Designing a nanobody against a Paracoccaceae lipocalin

The starting design is a 122-residue nanobody, and its target is a lipocalin from Paracoccaceae. All structures and binding effects described here are computed predictions, and none has been measured.

Target sequence: MKNLILSTFLLLTACTPAPQQVPTFRNKTAPITSIALFDATKFSGSWQVVASYQQQLCALDVALVKPDRLNWAEYKCAGSIDRMEALITGPGRFSPEAGLHKAQSHWVMWVDQSYRTAVIGTPGGEFGMILNRGHDIAADRMKAAREILAWNGYDLAALVLREHD

Starting design: QVQLQESGGGLVQPGGSLRLSCAASGFTFSTYVMSWVRQAPGEGREWVSDIFWSGGITYYADSVKGRFTIARDNVKNTLYLLMDSLKSDDTAVYYCARNASSGSGRRDYKYWGQGTQVTVSS

Predicted complex (target, then binder):
């Protein structure tokens, strides 16, 4: 049989570079960075996910346990809890050793002066979230958090707000 | 008639310091995120730093964190870059840039100055 069958055989296109194996929520040509001044002790404690691009995570508990390590607990919305360590790789940069985004850089792109609201993302744009100490985030801090996501190249149309009350 | 004019570049030894300035006119300076972008010989443009409206939010590229400080004076309509601990790979033309939109928004450097040359002699 013929060239047509060989054409189909040529899966050919099977040599595609993984063009979209993991979705991205940011324009990767836009610059991104983490906050330059960051205090991991103040960042420790409980965080509610008040908005996110990946919607499996509902809360996060963080505790600084060594100068370069956090305890990192992910509270899934489905009810499971995954506990691990995260390596601190720089100011506002963490690499959890397990969990939803294992080994991916977690960059704190902003945290307010009193450490009540934080914005976390990653250079690849595979995830992003707005964290708040309680379920209710003040409107001015939500507005700032959304602006920080946009400035760092995230698509705000894909951001999903969580209802906690 | 947006105008941005950089100054303060020059020749400096490794480990030295410089302060760049950017005089802005033709727009309401305090309502725009302002940025520094540099271009080394034979390279593309590299983002260096951003400063938001009141100066309360600043960002730095990894290559300059801890060495460079961005600042603004909204009364004088002037943007600054304080450069310390300069290295030979900081040699570039430094541009002041303004975002296309006032307030928050996507990063879109629409307006640029002529640039000022910084040369770090090794």
């Amino acid at each position: 049989m013929k060239n047509l069958i060989l054409s189909t055989f040529l899966l050919l296109t099977a040599c595609t570079p993984a063009p979209q194996q993991v979705p991205t929520f940011r324009n990767k040509t836009a610059p991104i960075t983490s906050i330059a001044l960051f205090d991991a002790t103040k960042f420790s404690g409980s965080w509610q996910v008040v908005a996110s691009y990946q919607q499996q995570l509902c809360a996060l508990d963080v505790a600084l346990v060594k100068p370069d390590r956090l305890n990192w607990a992910e509270y899934k919305c489905a009810g499971s809890i995954d506990r691990m360590e995260a390596l601190i790789t720089g100011p506002g940069r963490f690499s959890p050793e397990a969990g939803l985004h294992k080994a991916q850089s977690h960059w704190v792109m902003w945290v307010d002066q009193s450490y009540r609201t934080a914005v976390i993302g990653t250079p690849g744009g595979e995830f992003g979230m707005i964290l708040n100490r309680g379920h209710d985030i003040a409107a001015d801090r939500m507005k700032a958090a959304r602006e920080i996501l946009a400035w760092n190249g995230y698509d705000l149309a894909a951001l999903v707000l969580r209802e906690h009350d | 008639q947006v105008q941005l004019q950089e100054s303060g570049g020059g020749l400096v030894q490794p480990g030295g310091s410089l302060r760049l300035s950017c005089a802005a006119s033709g727009f309401t300076f305090s309502t725009y995120v302002m940025s520094w972008v540099r271009q080394a010989p034979g390279e593309g443009r590299e983002w260096v730093s951003d400063i938001f409206w009141s100066g309360g939010i600043t960002y730095y590229a990894d290559s300059v964190k801890g060495r460079f400080t961005i600042a603004r004076d909204n009364v004088k309509n002037t943007l600054y870059l304080l450069m310390d601990s300069l290295k030979s790979d900081d040699t570039a033309v430094y541009y002041c840039a303004r975002n296309a939109s006032s307030g928050s928004g996507r990063r879109d450097y629409k307006y640029w100055g002529q640039g000022t040359q910084v040369t770090v002699s090794s």

Residues are numbered sequentially along each chain, without an antibody numbering scheme. All three binding loops meet target W151: V33 from CDR1; D50, F52 and Y59 from CDR2; and N99 and R107 from CDR3. Binder F52, I57 and Y59 lie against target I148, while binder S104 hydrogen-bonds to target E147. In the nanobody's framework, W47 rests on target P31 and T33, K65 and the Y60 backbone hydrogen-bond to target T33, and D62 forms a salt bridge with target R93.

Each variant makes substitutions in the best design so far and is compared with it.

1. N99W ranks far lower than the starting design. In CDR3, N99 lies against target W151, and with tryptophan in its place the nanobody has no reliably predicted position. The likely reason is that a large indole ring has too little room here.

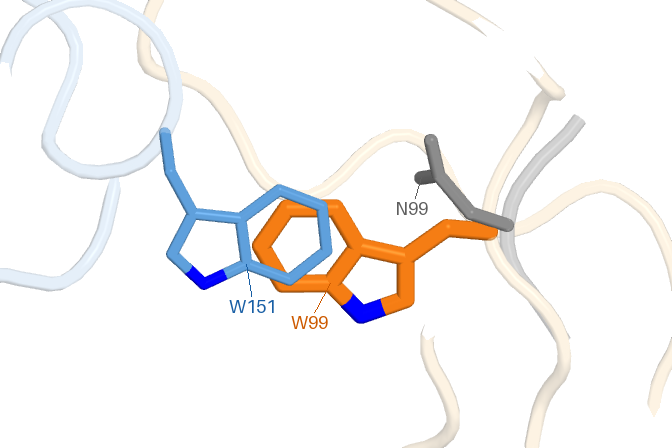
N99W beside target W151, with the variant overlaid on the earlier pose, the old side chain in gray, the new in orange and the target in blue. Throughout, dashed lines are the polar contacts of just the one model drawn; the discussion ignores those that don't recur across predictions.

2. S35A+F52M+S104N also ranks far lower. Originally, binder S35 grazes target W151, F52 covers target I148 and W151, and S104 hydrogen-bonds to target E147. The new contacts are too uncertain to read. Trading a flat ring for flexible methionine may loosen the packing, but any of the three substitutions could contribute.

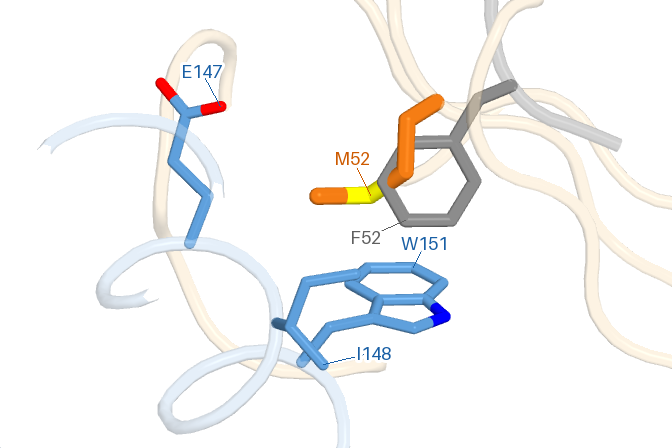
F52M with target E147, I148 and W151.

3. With Y59W, the design ranks far lower. This CDR2 tyrosine sits against target T33, I148 and W151 and hydrogen-bonds to the backbone of target M109. The variant cannot be placed with confidence. Tryptophan is still aromatic, but it is wider and lacks the hydroxyl, so it probably cannot fill both roles.

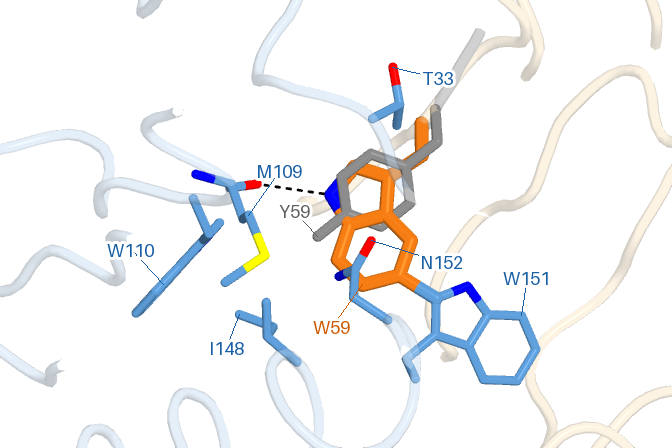
Y59W among target T33, M109, W110, I148, W151 and N152.

4. D50V+R107L ranks far lower. Binder D50 and R107 both contact target W151, with D50 hydrogen-bonding to it and R107 to its backbone and that of target P31. Valine and leucine side chains cannot make these bonds, which may be why no dependable complex emerges. Their separate effects remain unknown.

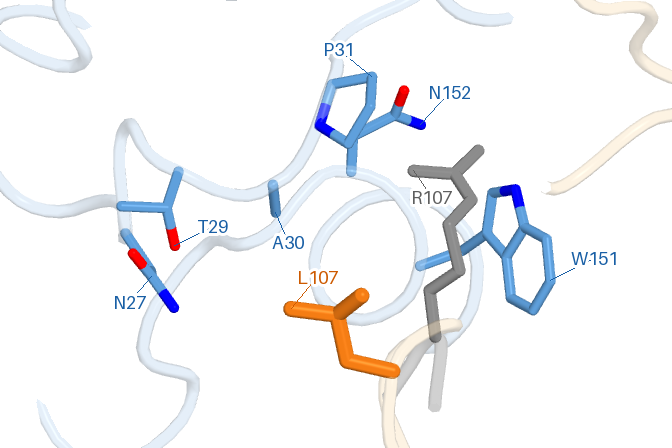
R107L near target N27, T29, A30, P31, W151 and N152.

5. The pair V33Y+Y59H ranks far lower. Tyrosine adds bulk where binder V33 meets target W151, while histidine shortens the side chain that reaches the backbone of target M109. Crowding, a lost hydrogen bond or both could be responsible, though the variant's placement is too doubtful to tell.

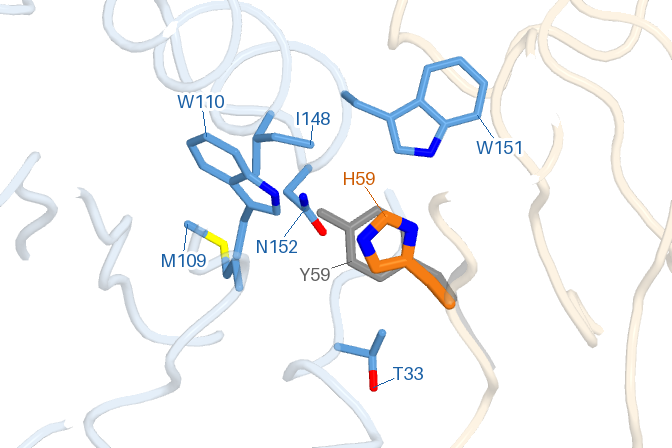
Y59H overlaid on the earlier pose, with target T33, M109, W110, I148, W151 and N152.

6. S104D+G105D ranks far lower. In CDR3, S104 hydrogen-bonds to target E147, and G105 skims target A150 and W151. The variant has no trustworthy binding geometry. Two new carboxylates near a glutamate would plausibly be repelled, and replacing glycine may also restrict the loop.

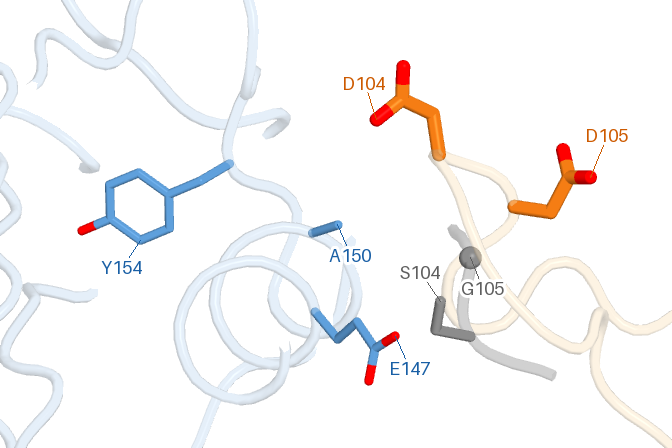
S104D+G105D overlaid on the earlier pose, with target E147, A150 and Y154.

7. R107S ranks lower, so the starting design stays in place. Arginine stretches along target P31 and W151 and hydrogen-bonds to their backbones. Serine is probably too short to do the same, although the model leaves its contacts unresolved.

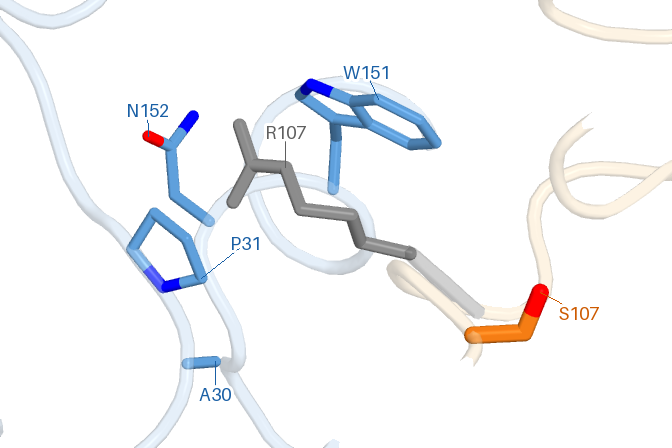
R107S with target A30, P31, W151 and N152.

8. V33I+S54F+S104G ranks far higher and becomes the best design so far. Binder I33 keeps the contact with target W151 using a slightly larger branched side chain. In CDR2, S54 has no consistent partner, whereas F54 reaches target A144. G104 gives up serine's hydrogen bond and only brushes target E147. Burying more nonpolar surface may outweigh that loss, or glycine may relax the loop, but the credit belongs to the set.

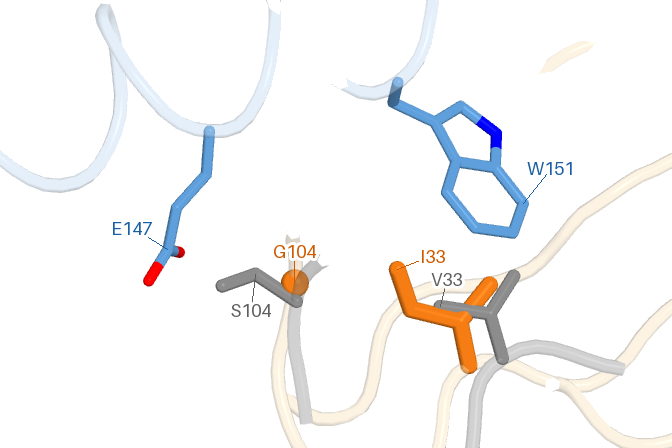
V33I and S104G with target E147 and W151.

9. Made on that new design, Y109Q ranks far lower. The CDR3 tyrosine leans on target W151, while glutamine makes no lasting contact with the target. Binder G103 gains a backbone hydrogen bond to target E147, but this apparently cannot make up for the lost aromatic packing.

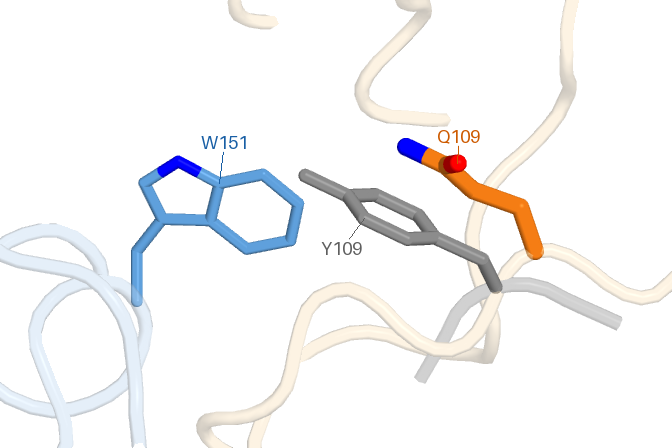
Y109Q beside target W151.

10. N99G ranks higher and is carried forward. Glycine keeps only a trace of asparagine's contact with target W151, but neighboring binder A100 now settles against that ring, and the binder's G103 backbone hydrogen-bonds to target E147. Removing the side chain may let CDR3 seat more closely. A shortage of space would also account for the earlier result with N99W.

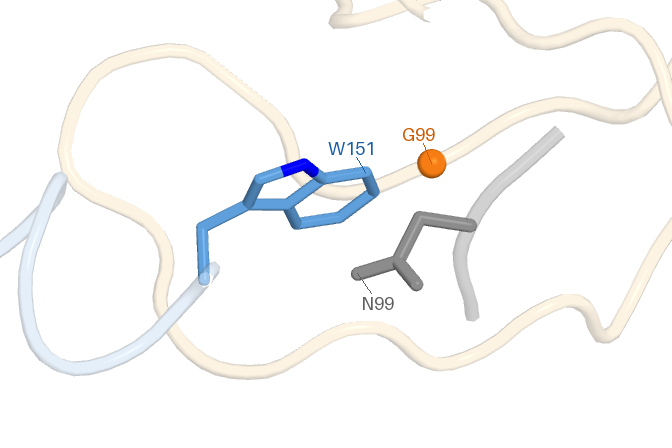
N99G beside target W151.

11. With F52L, the design ranks far lower. Phenylalanine spans target I148 and W151, and the leucine variant yields no reliable arrangement. Leucine is hydrophobic too, so the flat aromatic shape seems to matter, in keeping with the variant that contains F52M.

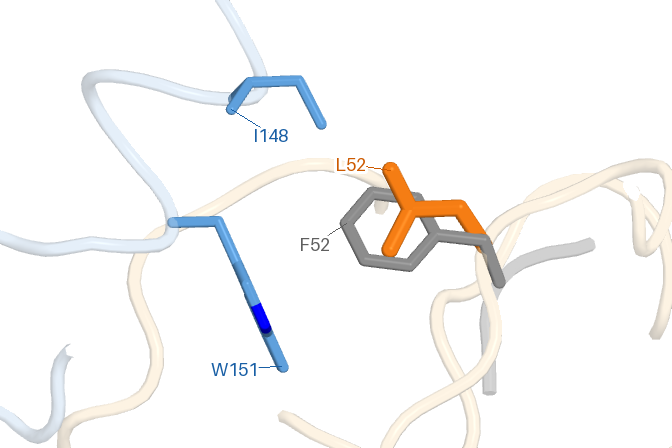
F52L with target I148 and W151.

12. D50K ranks far lower. Aspartate lies against target W151 and probably accepts a hydrogen bond from its indole NH. Lysine is longer, positively charged and unable to accept that bond, which may explain why the predicted complex becomes uncertain. Valine, tried here earlier, also lacks an acceptor.

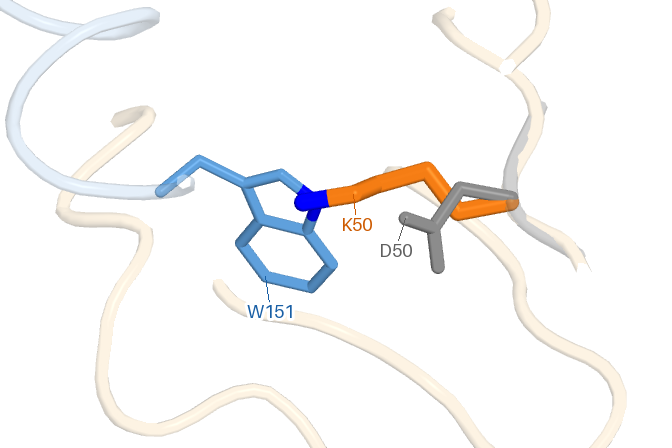
D50K overlaid on the earlier pose, beside target W151.

13. The combination S35D+R107K ranks far lower. Binder S35 makes marginal contact with target W151, and R107 rests on target P31 and W151. Neither replacement can be located with confidence. Aspartate may bring charge into a sheltered spot, and lysine keeps arginine's charge without its flat guanidinium group. Either could account for the drop.

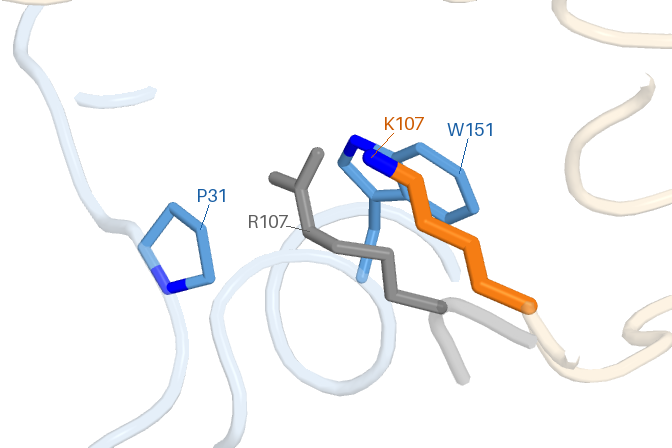
R107K overlaid on the earlier pose, with target P31 and W151.

14. G103R+Y109N ranks far lower. Binder G103 has a backbone hydrogen bond to target E147, whereas arginine hardly meets that residue despite their opposite charges. N109 loses tyrosine's contact with target W151. The Y109Q result suggests that losing the ring could be enough, though G103R may add to the cost.

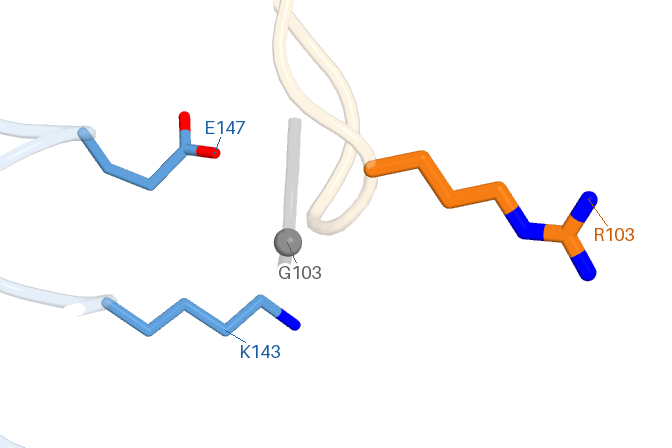
G103R with target K143 and E147.

15. I57F+D108E ranks higher and is kept. By this stage I57 in CDR2 rests on target W110, and phenylalanine extends that contact to target I35 and I148. Binder Y59 also gains contact with target N152. In CDR3, position 108 only grazes target W151 with either acidic residue. Broader hydrophobic packing is a plausible explanation, but neither substitution is tested alone.

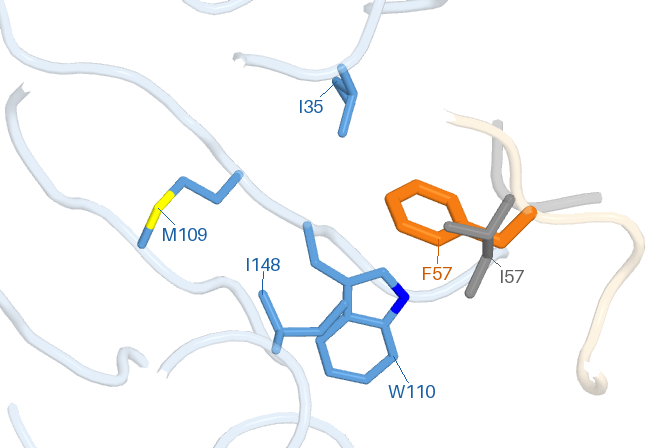
I57F among target I35, M109, W110 and I148.

The best design overall carries V33I+S54F+I57F+N99G+S104G+D108E. It ranks far higher than the start, and its interface is predicted with confidence.

Final design: QVQLQESGGGLVQPGGSLRLSCAASGFTFSTYIMSWVRQAPGEGREWVSDIFWFGGFTYYADSVKGRFTIARDNVKNTLYLLMDSLKSDDTAVYYCARGASSGGGRREYKYWGQGTQVTVSS

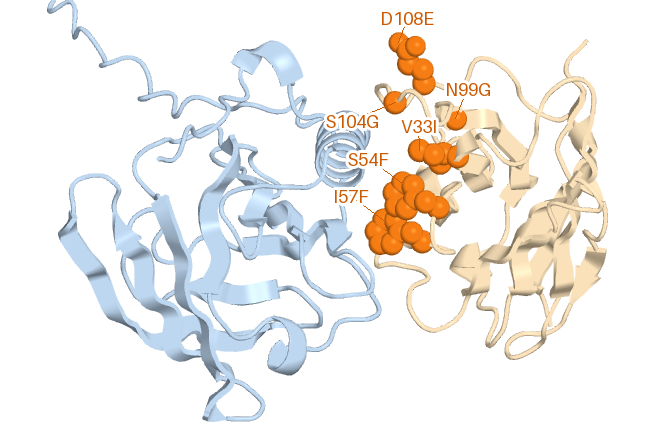
The final complex, with the target in pale blue, the binder in pale orange and side chains that differ from the start as orange spheres.

The predictions favor a binder that surrounds target W151 with closely fitted side chains: aromatic rings at 52 and 109, a short hydrogen-bond acceptor in D50, a branched hydrophobic residue at 33 and arginine at 107. Tyrosine suits position 59, where it also hydrogen-bonds to target N152 and the backbone of target M109. The framework contacts from W47, Y60, D62 and K65 persist, although no variant tests them.

Beside this core, the favored design places phenylalanines at 54 and 57, both ending up against target W110 and I148. It has glycines at 99 and 104, with binder A100 against target W151 and the G104 backbone hydrogen-bonded to target E147. Of the retained substitutions, only N99G is shown to help on its own.

For predicted binding, the changes to avoid are bulk at 99, tryptophan at 59, loss of the rings at 52 or 109, lysine at 50 and a short side chain at 107. New negative charge near target E147 also appears unfavorable, though that evidence comes from a paired substitution.